# Fitting a helical minibinder to a DUF3421 domain

This site posed a problem of mixed chemistry: a binder had to cover hydrophobic side chains on helices and strands while accommodating the arginines, lysines and backbone groups around them. The target was a DUF3421 domain-containing protein from Schistosomatidae, and the binder had 81 residues.

Target sequence: MKHVNMEIYLLMAKIGKSVQIPLSWIPQSHGKYPENAISVGDGVFVVRSRFLNEMLPGKLVPKEGKCYCSHGGEEIELTEYEVLCDTSLHELGKGYEWVKSSGGEYPKRAIIAGIGSDGKPLYIAKGYVENNVCVGKLHEGHVCAYMPWGRRENPISDYEVLVWKKIKN

Starting binder: QSVKQFVKFLLNALEQRAENSDDEQFKKALIEIMKILEKMLKETTNETDKQDIIIAKAQALQMVDFSGDEDGYKEIKELMN

Folding the sequences together gives this model.
């Protein structure tokens, strides 16, 4: 560990001086969010939060002072979360985009927010439930995305997936 | 330093490197970082720390296009076991 840490430290110091970080997960709580938080509209933001042994993507509703994730058929309410923030240089364009997908499909470079209890990735999806914009999860191997709404985990077949967009200099 | 901070630092450095580096240099750095993450995962008993390391490994692997570099891909896949 000690020897390995030194090599990584030197490599990261060298890399870190010359590159930009397009996205960052910023710890927040109780409805708070940084100015550069990524919104999906209607005062709803992209977050992830720990629940049991998973890191779940979900939605932040600042007016309600909490975030919501979906798990096990239920909408899970949490007050501690990480907000996804745009930390890119604006002149280089955004380092991400939303891509329409369906049926459990997702584009290459879909952002991984967490790993499910089955060891498979959880991707970030947005969509609508009863005309309300939601952020939820797309679980690798499943045939739909799941959105927290109305105290339930809502399966939806048509959604958008948040994807890394390669920024060229 | 905590595992979470260390893993976040690694991922941020890799993301920046992917945009600005020679593919060969980046893949070498990724392989070394994957070896370190796998070693950390084997030594860690805290479940939250394990989860952070597993997410970091998956995200780091996703950053690389391995088209035409099957040896590099195979080496990284073996480290994930």

All structures and binding effects described here came from computation, not experiment. Each variant was compared with the parent sequence, the best design up to that point. The starting binder could not be placed reliably on the target.

## The binder's helices

L10Y, E47R and I55V together appeared, in the predictions, to compromise binding. Neither parent nor variant had a dependable placement, so no contact explained the loss.

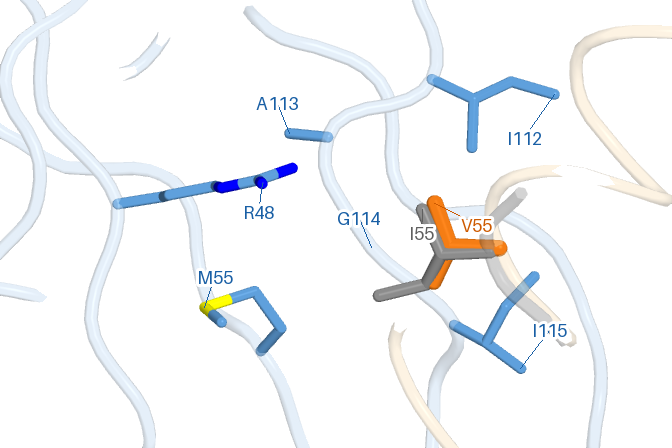
Binder mutation I55V near target M55, I112 and I115, with the old side chain gray, the new one orange and target residues blue. Dashes in these pictures mark polar contacts in a single prediction; only those that persist from model to model count as bonds in the text.

With F6S, L10F, N12V and A13W, predicted binding held steady. This variant did yield contacts: F10 and W13 rested on target M12, W13 also on I15, and V12 on I21, while S6 hydrogen-bonded to target Y9. They brought no net advantage, and the parent was kept.

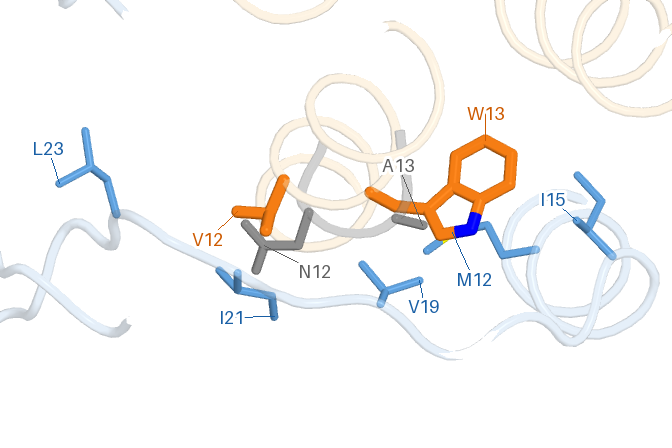
A13W and N12V near target M12, I15, V19 and I21.

Q16E with A29K was a probable wash in the calculation. The pair added opposite charges, but the binder's position remained uncertain.

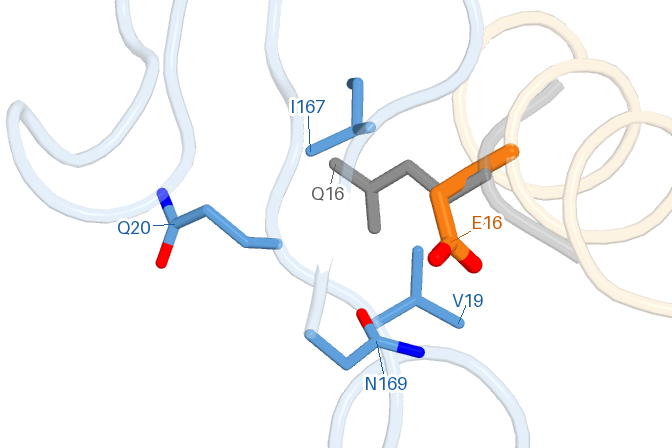
Q16E near target V19 and Q20, with the old binder laid onto the new pose.

Carrying R17M, I55V, A58L and Q59Y, the design was predicted to bind more weakly than its parent. The added hydrophobic surface did not settle the placement, and no single mutation could be blamed.

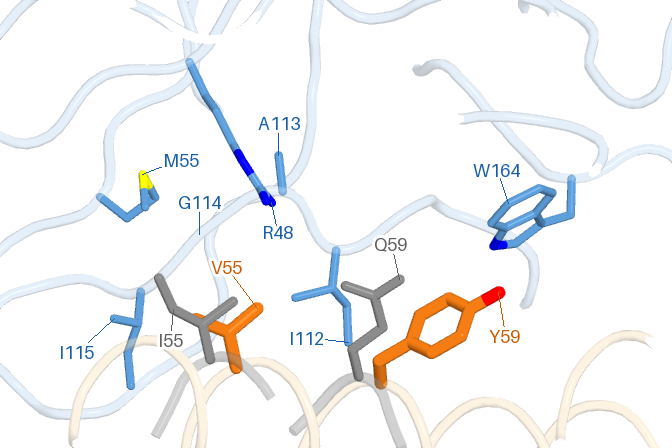
I55V and Q59Y near target M55, I112 and I115.

The variant with K4R, Q51E, D52P and Q59L showed a computed loss of affinity. Proline lacks the amide hydrogen that a helix uses, so D52P may have disturbed helix 3, but there were no trustworthy contacts to consult.

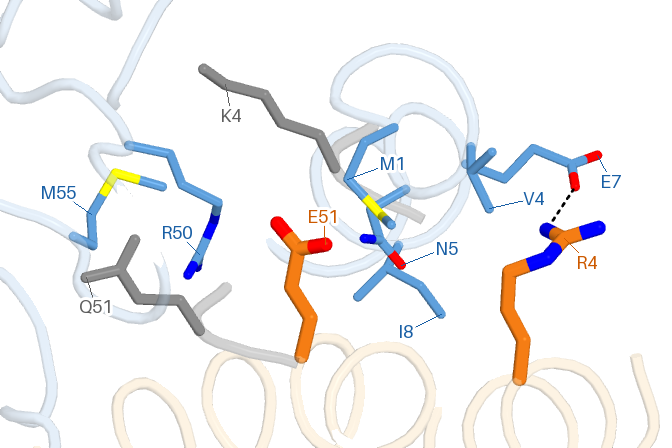
Q51E and K4R with target V4, E7, R50 and M55.

N20V, A58M and Q59Y together had a neutral influence on modelled binding. The placement was still unresolved, and the starting sequence remained the parent.

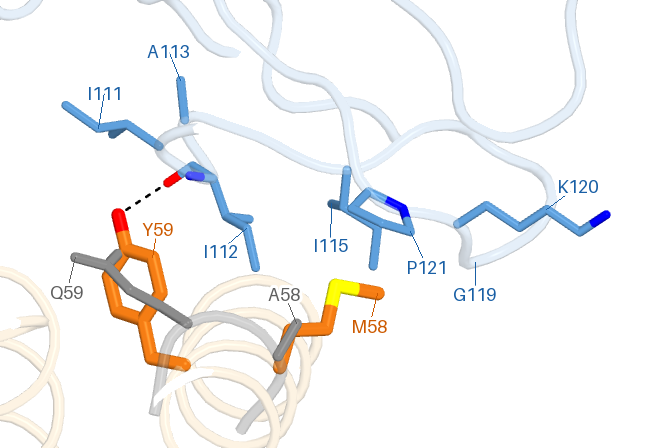
Q59Y and A58M near target I112, I115 and P121.

## Helices 1 and 3 along the target surface

L10I with E19D appeared to boost predicted binding, and both were carried forward. The binder now had a defined position. I10 lay against target I8 and M12, while D19 formed a salt bridge with target R109 and touched K166. A hydrophobic anchor and a complementary charge plausibly worked together, though their shares could not be separated.

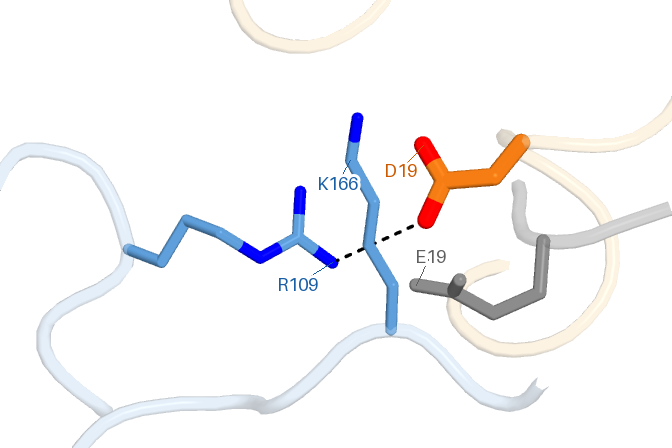
E19D near target R109 and K166, with the old binder laid onto the new pose.

With E15K, T48N and A58L, computed binding improved, giving a new parent. A58 had reached only target I115, whereas the longer leucine also covered I112 and P121. N48 kept the threonine's contact with target R50 and added a backbone hydrogen bond. K15 stayed on target W164 but brought a like charge near R109, so it may have been merely tolerated. A58L had appeared earlier in a losing set, a reminder that a mutation is judged with its companions and background.

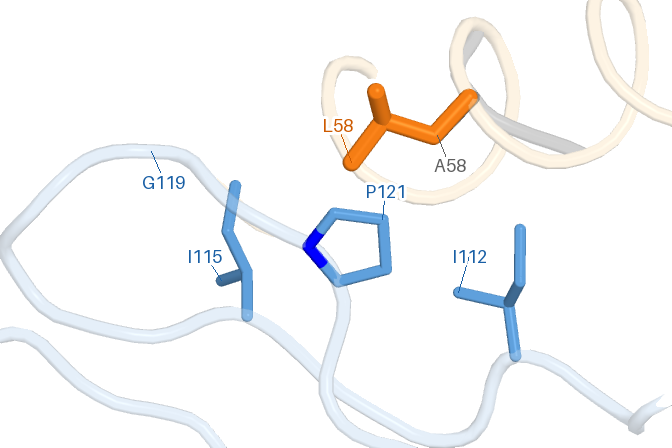
A58L near target I112, I115, G119 and P121.

E47Q alone was a probable wash in the model and was not kept. Neither side chain made lasting contact with the target, which likely explained why the charge mattered little.

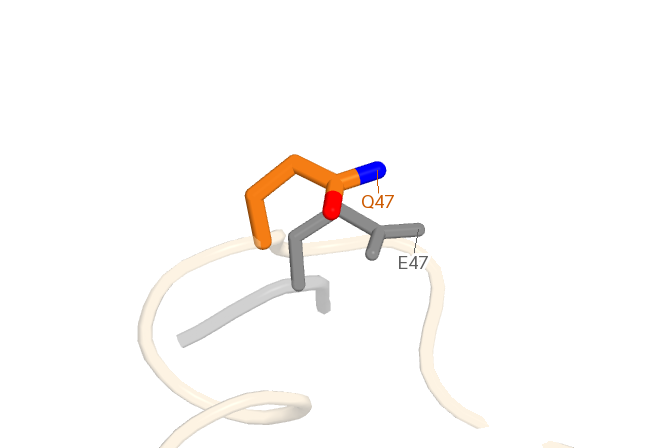
E47Q, with no target residue close enough to be drawn.

Carrying F9I, N48V, F66Q and D69Q, the design was predicted to be a weaker binder. F9 had covered target M12 and I21, but isoleucine held neither. F66 had lain against target K108, R109 and W164, while glutamine offered only a hydrogen bond to the K108 backbone. V48 lost the backbone bond to target R50, the binder's D19 lost its salt bridge, and position 69 stayed out of contact. Removing the aromatic rings was a likely cost.

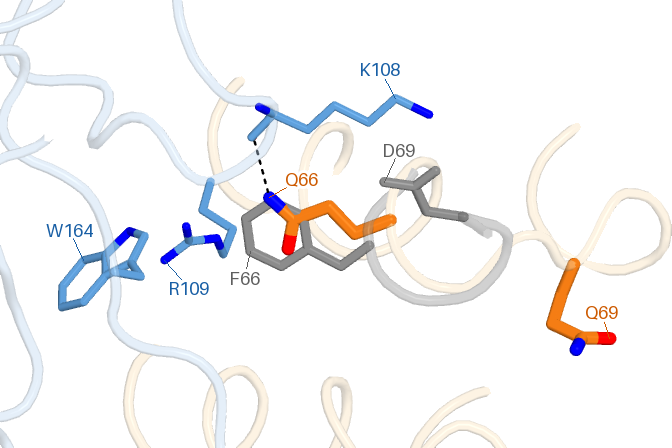
F66Q and D69Q near target K108, R109 and W164.

The variant with F9N, K15M, N20Y and Q62I showed a large loss of predicted affinity. N9 only grazed target M12. I62 still met target I112 and reached Y123, but could not reproduce glutamine's hydrogen bonds to the K108 and A110 backbone. M15 removed the like-charge pairing and lay on target L23 and W164, while Y20, like N20, hardly engaged. The lost ring and hydrogen bonds probably outweighed any relief of repulsion.

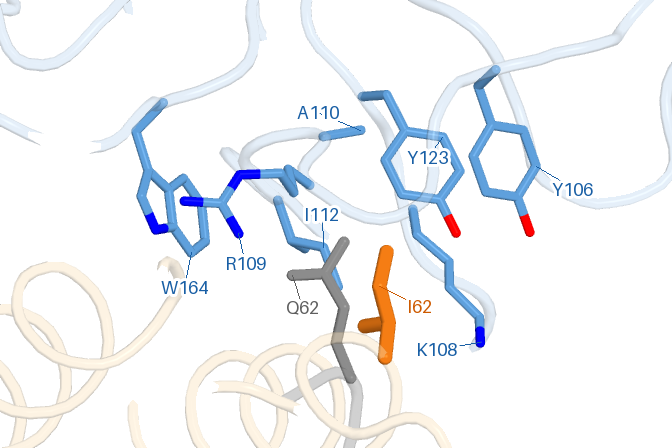
Q62I near target K108, A110, I112 and Y123.

## The target's N-terminal helix and the R50 edge

I10M alone strongly favored binding in the model and entered the parent sequence. Isoleucine had touched target I8 and M12; methionine settled against L11 instead. Elsewhere, the binder's K8 gained contact with target I21 and a hydrogen bond to S24, and its Q51 bonded to the target's N53 backbone, although F9 left I21. A flexible, unbranched side chain may have let the whole binder seat better.

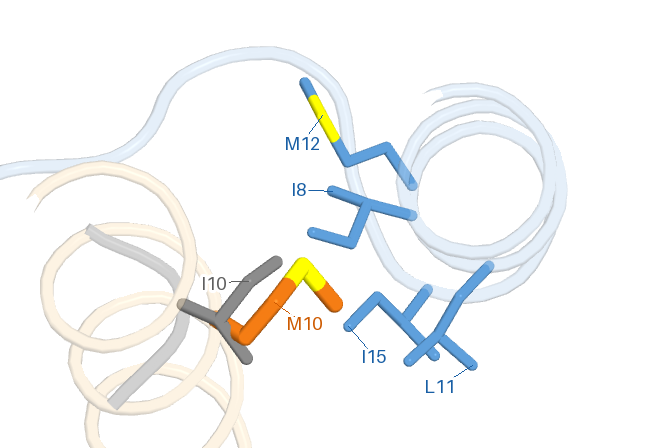
I10M near target I8, L11, M12 and I15.

M10W with Q59I appeared to compromise predicted binding severely. W10 met target M12 rather than L11, and I59 kept contact with target I112 but lost glutamine's bond to its backbone. The binder shifted, and its K8 let go of target I21 and S24. Either the bulky indole or the missing hydrogen bond could have been responsible.

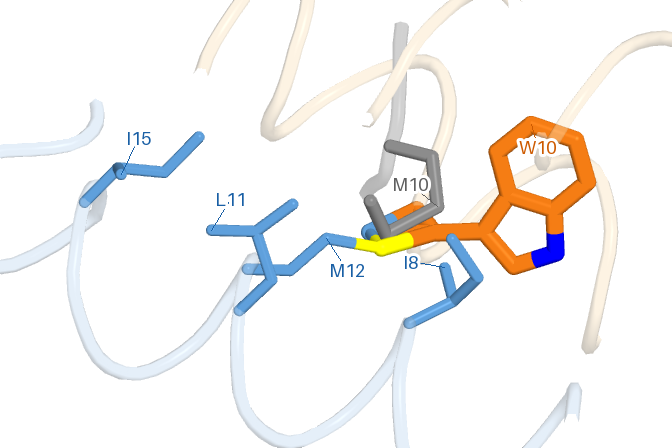
M10W near target I8, L11, M12 and I15.

With M10R, K15L, N48R and E70K, modelled binding weakened sharply. R10 also traded target L11 for M12, bringing charge to a hydrophobic patch. L15 retained target W164 but lost the bond that K15 now made to the target's K165 backbone. R48 kept its contacts with target R50 while placing a like charge beside it, and K70 lost a marginal contact with target K108. Poorly placed positive charge was a plausible cause.

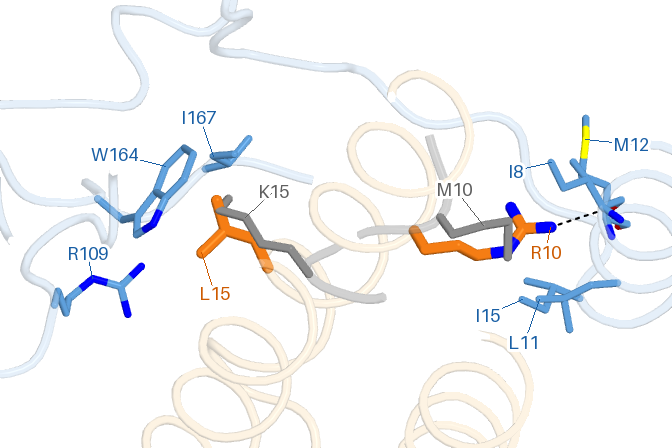
K15L and M10R with target L11, M12, R109 and W164.

K8E, N12A, Q51I and M80T made a probable improvement in the calculation and were retained. E8 gave up target I21, kept the bond to S24 and added one to the W25 backbone, where a carboxylate can accept from the amide. A12 preserved contact with target I21. I51 rested on target N53, surrendering glutamine's hydrogen bonds and its contact with I115, while position 80 stayed off the interface. The binder's K4 no longer sat near target R50 and instead engaged W25 and E82. That rearrangement may have paid for the lost bonds.

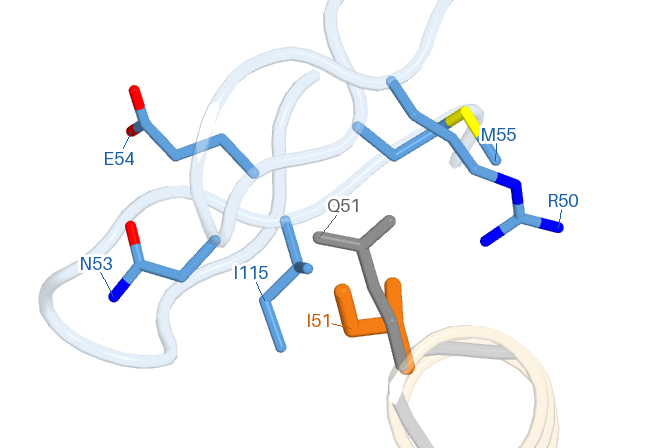
Q51I near target R50, N53, M55 and I115.

## The whole interface

This last variant was the best overall, predicted to bind far better than the start, with a confidently modelled interface.

Final binder: QSVKQFVEFMLAALKQRADNSDDEQFKKALIEIMKILEKMLKETTNENDKIDIIIAKLQALQMVDFSGDEDGYKEIKELTN

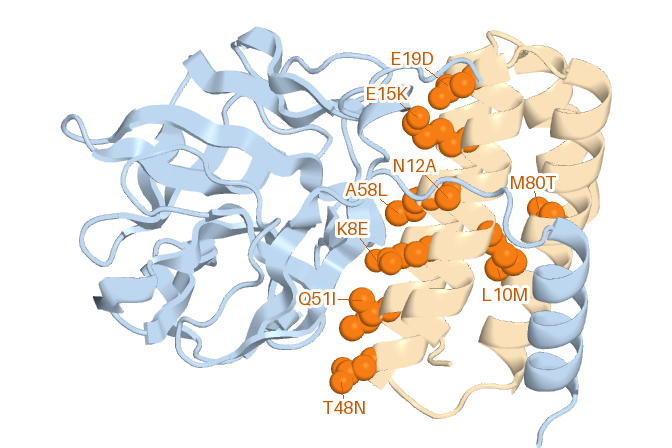
The final complex, with the target pale blue, the binder pale orange and side chains differing from the start as orange spheres.

The predictions favored hydrophobic cover in two regions. Binder F6, F9 and M10 met the target's N-terminal helix around L11 and M12, supported by I36 and M40, with small alanines at 12 and 13 against target I21 and V19. Binder I54, I55 and L58 gathered around target I115, and F66 lay against R109 and W164. Methionine at 10 was the only gain isolated by a single mutation.

Around these patches, the models favored polar partners: binder D19 for target R109, D52 for R50 and K39 for E7, with K4, E8, K15, Q59 and Q62 bonding to target backbone. They argued against removing the rings at 9 and 66, making 15, 59 or 62 purely hydrophobic, placing tryptophan or arginine at 10, or putting arginine beside target R50, though each of those warnings came from mutations tested in combination.